A glutamate on one strand of the target offers its carboxylate to polar side chains of the binder, beside a broad, largely nonpolar surface bordered by proline-rich loops. The target is a cyclophilin family peptidyl-prolyl cis-trans isomerase from Solirubrobacterales, and the design is a 63-residue minibinder with three helices. All structures and outcomes here are computed predictions, and none has been tested experimentally.

Target sequence: MLTGIAAVAALAPAGNAAAPKTETLRIFEKTRSIQLTKADGRVLTQLPIAESEPQPGDVLDIVFDLFEGNHARHDRTRLGSDHLRCEFLAGGPPRCVSHATLGRSMLVIEGTPPRVTLGTGRFAGATGRVVSAKEVRQAPPTELAHNDIDVVARVTLR

Starting binder sequence: MKKKFTKKQKEIIANFLIRSVLSYWYNGKPNEKQYELLKKYFKEDGVDLDDKSIKEIFKKIFD

This is the structural model for those sequences.
């Protein structure tokens, strides 16, 4: 481009910014920890749970280790972590926010349906959505454990 | 149909509700495989969980 045509490069207008770019992220989320914090401050990390139902003001925290790929074929090196926090409300569905660290960058996912509302590093200015989230390990109903998840997200960079 | 559950059964139902938060958030519904496992567990104890009872509990928490 710049060889022999500097004037044309100067005429390459400010409006020729690169088009938005969409990436598909394929992430295996392996559960690391789960806890429920009751409205009175008690923290529950295993069964039996002292109370039979989640109540308004309770907060669920789940941490996943993240790996590029899916449960059947993924990188062995951990890519990052995802911290999911959901607050149970007096009315309506629980309010959830996910903070996903991916290498040196981060995505915040929130809302109904879940959407990317913030990105940092290589995801600065990103928007996006979760395309699918498939639970892949079915723990017995008697265990306080969360299934692992194969996640596909589409992220649009400015 | 409201059915009296044992303390242990209530805890297992509560665990299912907690584990369903993420399924509901991503997919708008509980994990079908987890729900079938829950029903199987209760059936082995001689209890048939009906879909209406579970849907009412879900409605209370997620709707």
């Amino acid at each position: 481009m710049l060889t022999g045509i500097a004037a044309v490069a100067a005429l390459a207008p400010a409006g020729n910014a690169a088009a938005p770019k969409t990436e598909t992220l394929r992430i295996f989320e392996k559960t690391r920890s789960i806890q429920l914090t009751k409205a009175d401050g008690r923290v529950l990390t295993q069964l039996p749970i002292a109370e039979s139902e989640p109540q308004p003001g309770d907060v669920l925290d789940i941490v996943f280790d993240l790996f590029e790929g899916n449960h059947a074929r993924h990188d062995r090196t951990r890519l990052g972590s995802d911290h999911l926090r959901c607050e149970f409300l007096a009315g309506g569905p629980p309010r959830c926010v996910s903070h996903a660290t991916l290498g040196r960058s981060m995505l915040v996912i929130e809302g109904t349906p879940p959407r990317v509302t913030l990105g940092t590093g290589r995801f600065a200015g990103a928007t996006g959505r979760v395309v699918s989230a498939k639970e892949v390990r079915q723990a017995p109903p008697t265990e306080l454990a969360h299934n692992d998840i194969d996640v596909v997200a589409r992220v649009t960079l400015r | 149909m409201k059915k009296k559950f044992t303390k242990k059964q209530k805890e297992i139902i509560a665990n299912f509700l907690i584990r369903s938060v993420l399924s509901y958030w991503y997919n708008g519904k509980p994990n079908e495989k987890q729900y079938e496992l829950l029903k199987k567990y209760f059936k082995e104890d001689g209890v048939d969980l009906d879909d209406k009872s579970i849907k009412e509990i879900f409605k209370k928490i997620f709707d």

The glutamate is target Glu135. Binder helix 1 makes most of the contacts, helix 2 lies by the target loop around Pro141, and helix 3 reaches target Glu53, Phe88 and Pro94. Each mutant is compared with the parent, the best design up to that point. Residues belong to the binder unless described as the target's.

## Mutant 1: E11M/A14Y/Y26K

E11M/A14Y/Y26K, all in helix 1, is predicted to leave the stability of the complex about the same. Met11 keeps the contact with target Pro48 and adds Glu51, while Tyr14 spreads from target Ser52 across Ala50 to Glu53. Lys26 retains target Ala133 but gives up the tyrosine's packing against Pro114 and Val130. Gains and losses may cancel, and the starting design remains the parent.

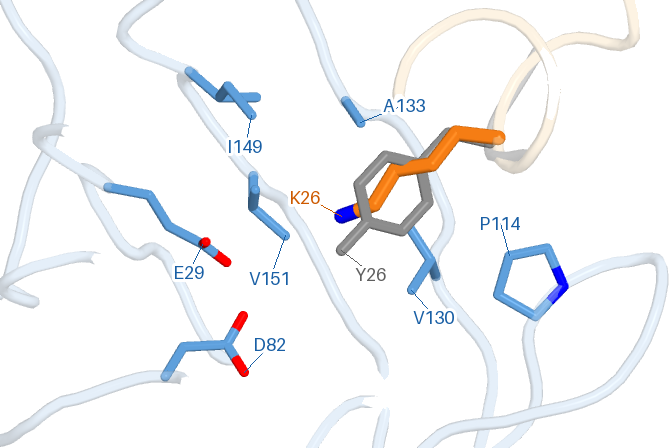
Y26K near target Pro114, Val130 and Ala133, with the old side chain in gray, the new one in orange and target residues in blue. In every panel, a dashed line is a polar contact in that particular model; only those that persist from model to model count as bonds in the text.

## Mutant 2: Y41M

The helix 2 change Y41M is expected to bind about as well as the parent. Tyr41 rests against target Pro141 and Thr142, whereas methionine reaches only the proline. A flexible nonpolar side chain seems an adequate substitute for the ring here, but the change is not kept.

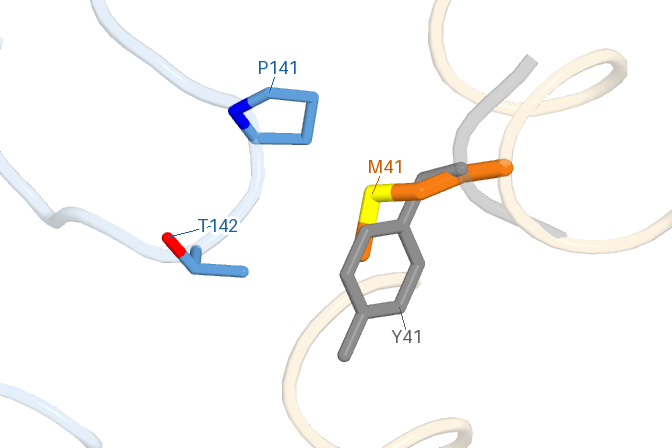
Y41M beside target Pro141 and Thr142.

## Mutant 3: I57E

With I57E in helix 3, predicted stability is essentially unchanged. Ile57 has no consistent contact with the target, and glutamate brings a negative charge close to target Glu53. Any repulsion may be screened by solvent or offset by new packing elsewhere, such as Ile61 against target Pro54. The parent is retained.

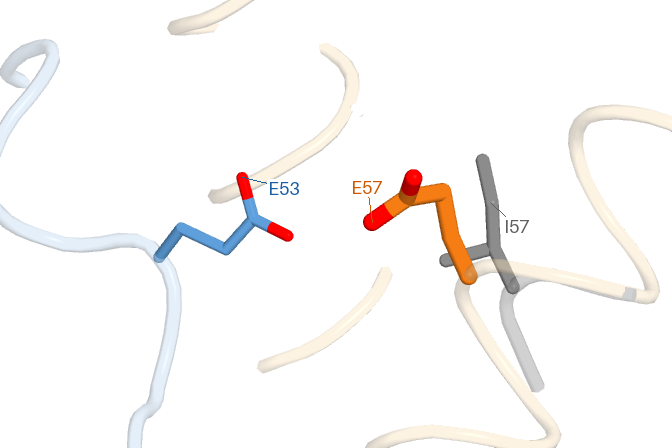
I57E and target Glu53.

## Mutant 4: E11L/S20G/W25F

The helix 1 combination E11L/S20G/W25F is predicted to stabilize the complex. Glu11 lies against target Pro48, whereas Leu11 meets target Leu47, Ile49 and Thr142, mostly nonpolar neighbors that should suit it. Phe25 occupies the same pocket as tryptophan, formed by target Leu84, Cys96, Ser98, Ile109, Glu110 and Pro114. It loses contact with target Val97 and the indole's hydrogen bond to the target Gly111 backbone.

Position 20 makes no lasting contact as either serine or glycine. Nearby, Tyr26 gains a hydrogen bond to target Glu29, and Gln34 gains one to target Glu135. No single change can be given the credit, and all three pass into the new parent.

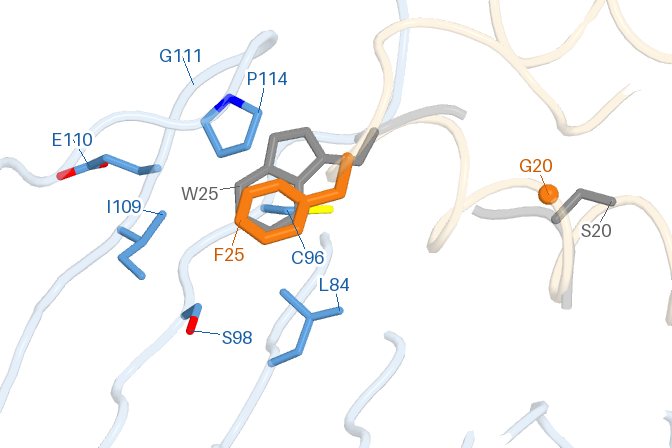
W25F and S20G, with target Leu84, Cys96, Ile109, Gly111 and Pro114.

## Mutant 5: N15A

N15A, in helix 1, is expected to be a weaker binder. In this parent, the Asn15 amide hydrogen-bonds to the backbone of target Thr142. Alanine touches target Pro48 and Pro141 but has no polar group to offer, which probably accounts for the loss. Asparagine stays.

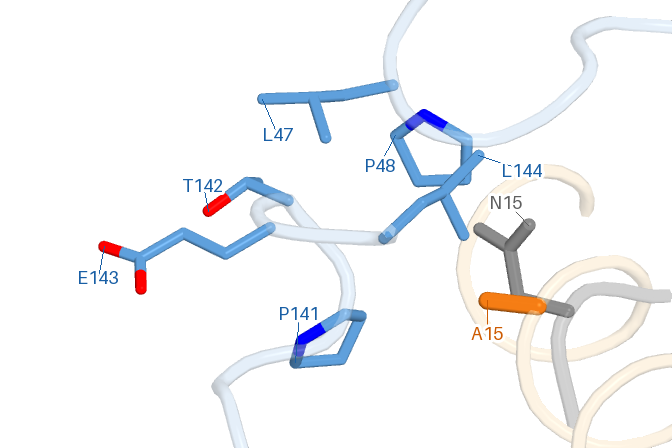
N15A among target Pro48, Pro141 and Thr142.

## Mutant 6: Q34L

Q34L in helix 2 is predicted to destabilize the complex and is discarded. Gln34 donates a hydrogen bond to target Glu135, while leucine only grazes that residue. The likely cost is replacing a polar partner of the carboxylate with a hydrocarbon.

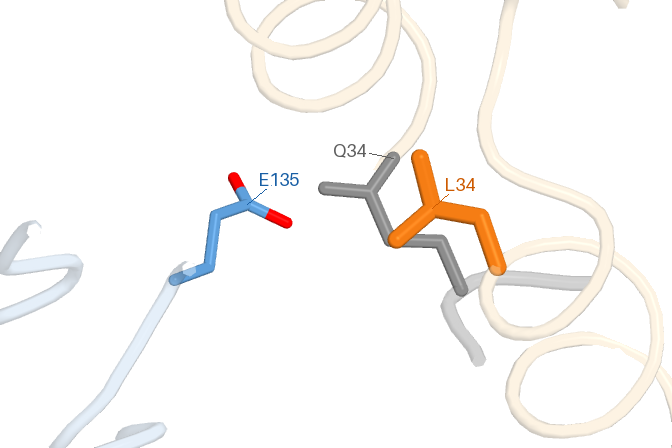
Q34L next to target Glu135.

## Mutant 7: K8Y

K8Y, early in helix 1, makes no appreciable difference to predicted binding. Lysine and tyrosine both lean on target Thr142, and the ring finds no additional partner. This peripheral position appears tolerant, and the parent keeps Lys8.

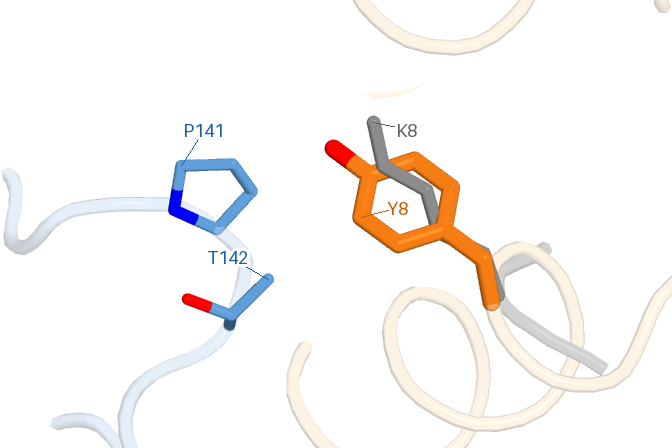
K8Y with target Pro141 and Thr142.

## Mutant 8: I61V

The helix 3 mutant I61V is expected to be a stronger binder. Ile61 contacts target Phe88 and Pro94; valine, shorter by one carbon, keeps only Phe88. Elsewhere, Arg19 gains packing against target Leu144. The smaller side chain may let the helices settle more comfortably, although the local contacts do not themselves explain the gain. This mutant becomes the parent.

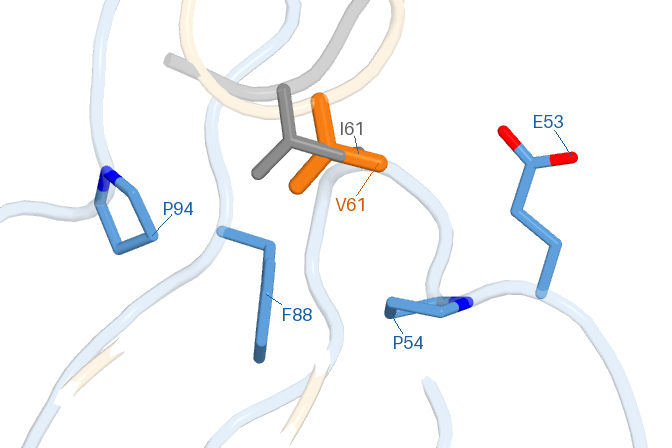
I61V near target Phe88 and Pro94.

## Mutant 9: L11E/N15A/K60R

For L11E/N15A/K60R, spanning helices 1 and 3, the complex is predicted to be about as stable as the parent's. Position 11 moves from target Pro48 and Glu51 to Ile49 and Ala50. Asn15, which in this parent hydrogen-bonds to the backbone of target Ile49 and Ala50, gives way to an alanine that simply touches target Pro48 and Leu144. Arg60 preserves lysine's salt bridge with target Glu53. The contacts do not show why the lost hydrogen bonds are tolerated here, and none of the changes is kept.

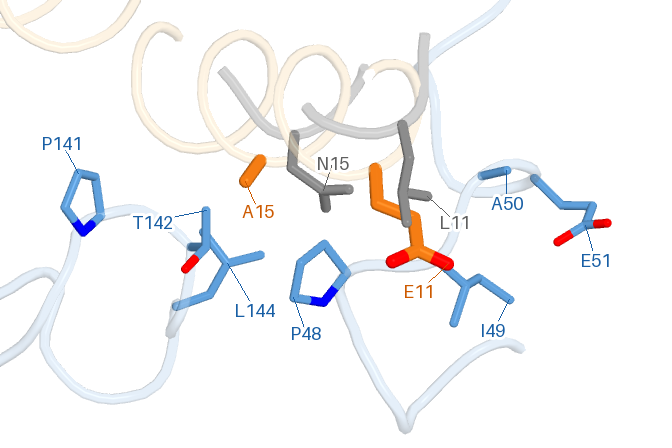
N15A and L11E along target Pro48, Ile49, Ala50 and Glu51.

## Mutant 10: N15A

Made alone in the current parent, N15A is predicted to destabilize the complex. The hydrogen bonds to the target Ile49 and Ala50 backbone disappear, leaving alanine against target Pro141, and Ile18 loses contact with target Leu36 and Phe88. The amide may help hold this part of helix 1 in place, and it is retained. The comparison suggests that L11E, K60R or both compensate for the alanine in mutant 9.

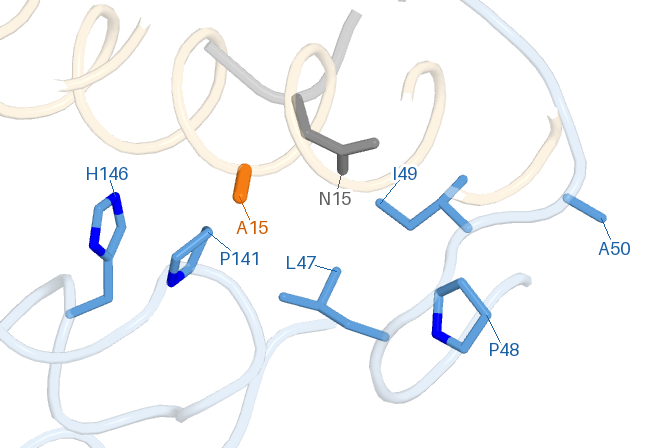
N15A with target Pro48, Ile49, Ala50 and Pro141.

## Mutant 11: A14L/L22K/Y41F

A14L/L22K/Y41F is expected to be a much weaker binder and is set aside. In helix 1, Leu22 fits against target Ile62, Phe64 and Ile149. Lysine hydrogen-bonds to target Thr31 and the Asn147 backbone, but loses Ile149 and brings a charge into a hydrophobic patch. Leu14 trades alanine's contact with target Ser52 for Ile49, Pro54 and Leu144, while Phe41 stays on target Pro141. Burying the lysine is a plausible cause, though it is not tested alone.

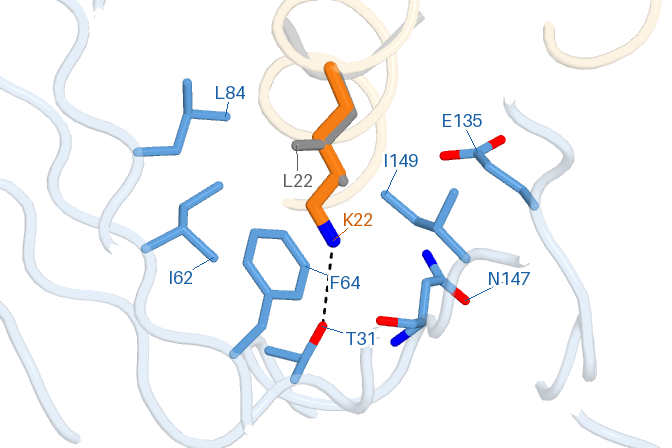
L22K among target Thr31, Ile62, Phe64, Asn147 and Ile149.

## Mutant 12: L38F

A less stable complex is predicted for L38F in helix 2. Neither leucine nor phenylalanine makes sustained contact with the target, so the effect is presumably indirect. The larger ring may disturb the binder's own packing, as Asn15 switches its hydrogen bonds from the backbone of target Ile49 and Ala50 to that of Pro141 and Glu143. Leu38 is kept.

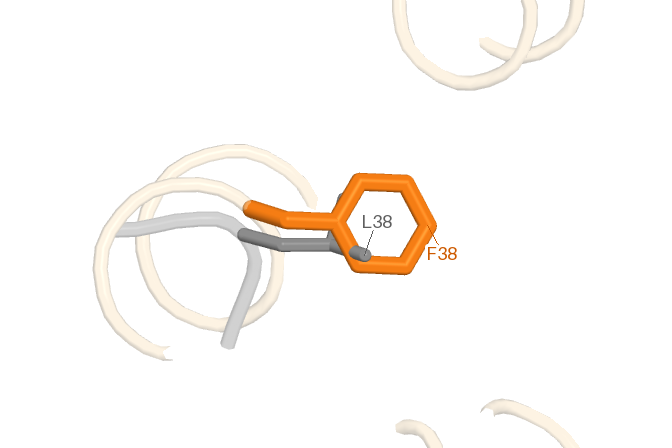
L38F, with no target residue close enough to be drawn.

## Mutant 13: R19Y/Y26R/Y41F

R19Y/Y26R/Y41F is predicted to destabilize the complex severely. The mutant has no reliable placement on the target, so its new contacts cannot be described. In the parent, Arg19 of helix 1 hydrogen-bonds to the backbone of target Ala139 and Pro140. Tyr26 bonds to target Glu29 and covers target Val130, Ala133 and Ile149. Replacing both probably matters more than removing the Tyr41 hydroxyl in helix 2, but the effects are not separated. The parent stands.

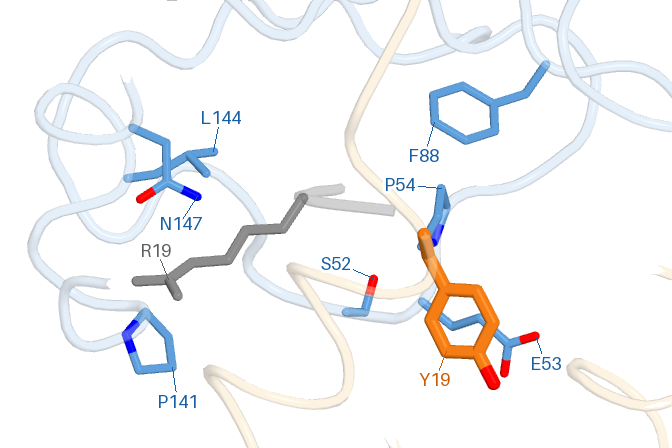
R19Y, with the mutant laid onto the parent's pose, near target Pro141, Leu144 and Asn147.

## Mutant 14: N15F/F25V/Q34R

Much weaker binding is expected from N15F/F25V/Q34R, which is not carried forward. Phe15 rests on target Pro141 without asparagine's hydrogen bonds to the target backbone. Val25 reaches only target Cys96 in the pocket that phenylalanine fills. Arg34 turns the hydrogen bond with target Glu135 into a salt bridge, but any benefit seems outweighed by the losses in helix 1.

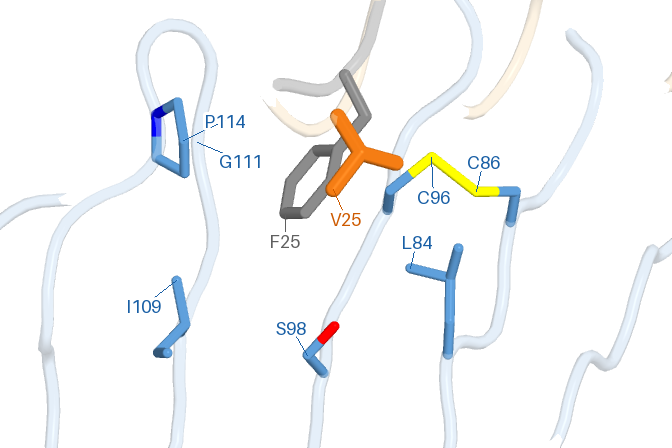
F25V with target Leu84, Cys96, Ser98, Ile109 and Pro114.

## Mutant 15: F25V

F25V by itself is predicted to destabilize the complex, though less than mutant 14. Valine again touches only target Cys96, giving up Leu84, Ser98, Ile109, Glu110 and Pro114. The pocket appears to need a large side chain, so Phe25 stays. The greater loss in mutant 14 points to a further cost from N15F, Q34R or both.

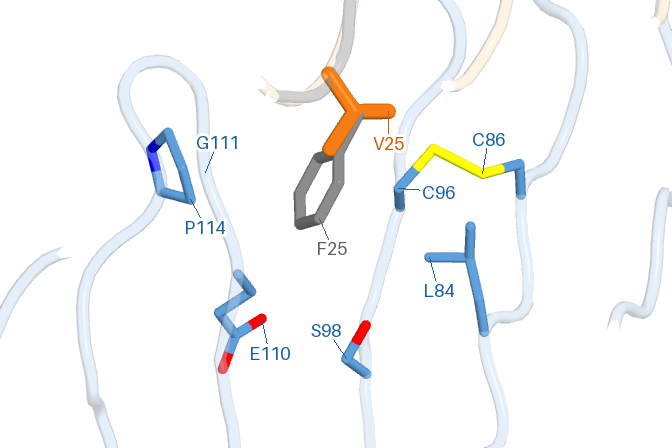
F25V facing target Leu84, Cys96, Ser98, Glu110 and Pro114.

## Mutant 16: N15Y/I18V/D63Y

N15Y/I18V/D63Y is expected to be a far weaker binder. The binder shifts on the target, and Tyr15 lies against target Pro141, His146 and Asn147 instead of bonding to the backbone. Ile18 nestles among target Leu36, Ile49, Pro54, Leu60 and Phe88, whereas Val18 meets target Ile34 and Asn147. At the C-terminus, the main-chain hydrogen bond from position 63 to target Gly92 dwindles to a glancing contact. Any of these changes could drive the shift, and none is kept.

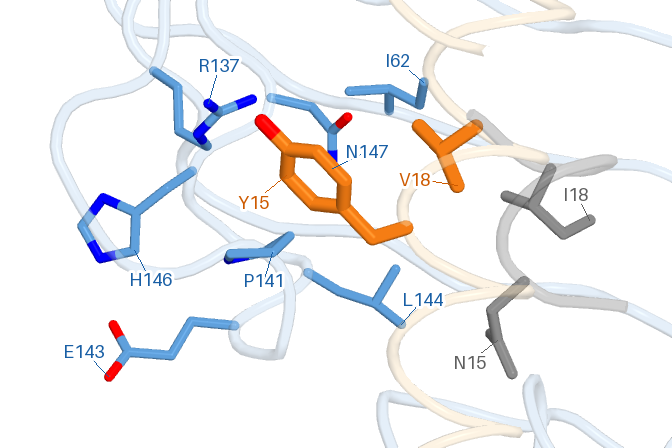
I18V and N15Y near target Ile62, Pro141, His146 and Asn147.

## Mutant 17: F16H/V61S/F62W

The complex is predicted to be greatly destabilized by F16H/V61S/F62W, so the parent is unchanged. His16 in helix 1 loses phenylalanine's contact with target Pro141. In helix 3, Ser61 no longer reaches target Phe88, although Trp62 adds that residue to the existing contact with target Pro94. Placing polar residues at two nonpolar contacts is a likely cause, but the changes are not tested separately.

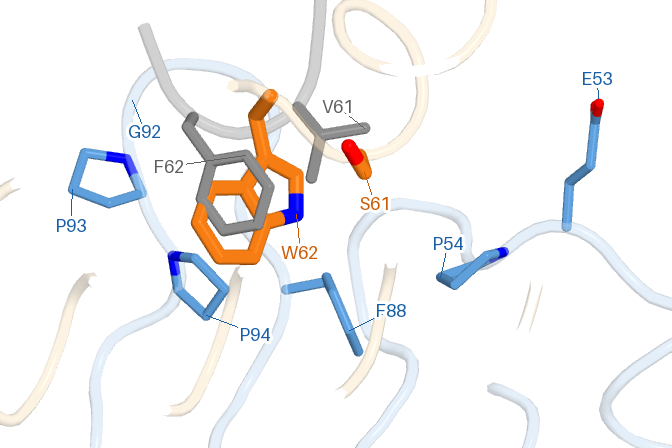
F62W and V61S beside target Phe88 and Pro94.

## Mutant 18: N15K

N15K in helix 1 is expected to be a weaker binder. Lysine hydrogen-bonds to the backbone of target Pro141 rather than Ile49 and Ala50, and Ile18 loses contact with target Leu36 and Ile49. Hydrogen bonding alone seems insufficient here; the compact, neutral amide may fit better between the target loops. Asn15 is retained.

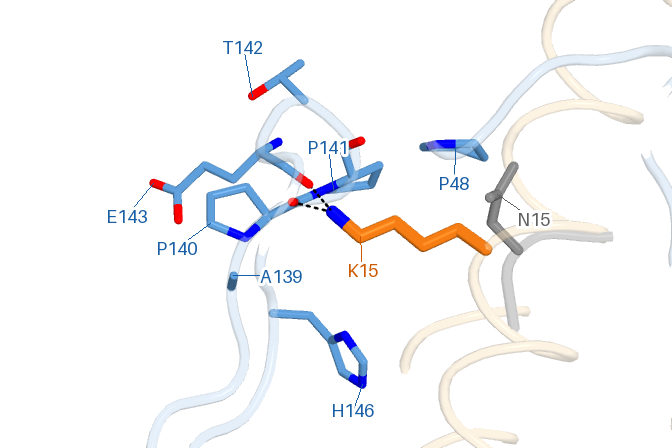
N15K between target Pro48 and Pro141.

## Final design and the preferences of the site

The best design overall is mutant 8, which carries E11L/S20G/W25F/I61V. It is expected to be a stronger binder than the starting design, and its interface is modelled with confidence.

Final binder sequence: MKKKFTKKQKLIIANFLIRGVLSYFYNGKPNEKQYELLKKYFKEDGVDLDDKSIKEIFKKVFD

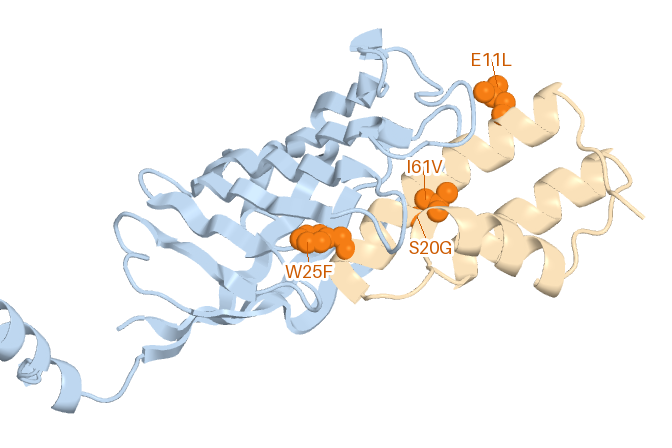
The final complex, with the target in pale blue, the binder in pale orange and side chains that differ from the start as orange spheres.

The predictions favor a nonpolar face on helix 1. Position 25 needs a large aromatic side chain in the pocket around target Leu84, Cys96 and Pro114, where valine is too small. Ile18, Val21 and Leu22 cover the adjoining hydrophobic surface, although the evidence for positions 18 and 22 comes only from combined changes, and position 21 is untested. In helix 3, valine is preferred to isoleucine at position 61, against target Phe88.

Around this face, the predictions favor well-placed polar groups. Asparagine at position 15 bonds to the target backbone and outperforms alanine or lysine as single changes. Position 34 is better served by a hydrogen-bond donor for target Glu135 than by leucine. Arg19 and Tyr26 are worth preserving for their modelled contacts, while positions 8, 41 and 57 tolerate the single changes tried.

The predictions argue against underfilling the aromatic pocket and against added bulk at position 38, away from the interface. More tentatively, they disfavor a charge at position 22, large rings at position 15, and polar residues at positions 16 and 61.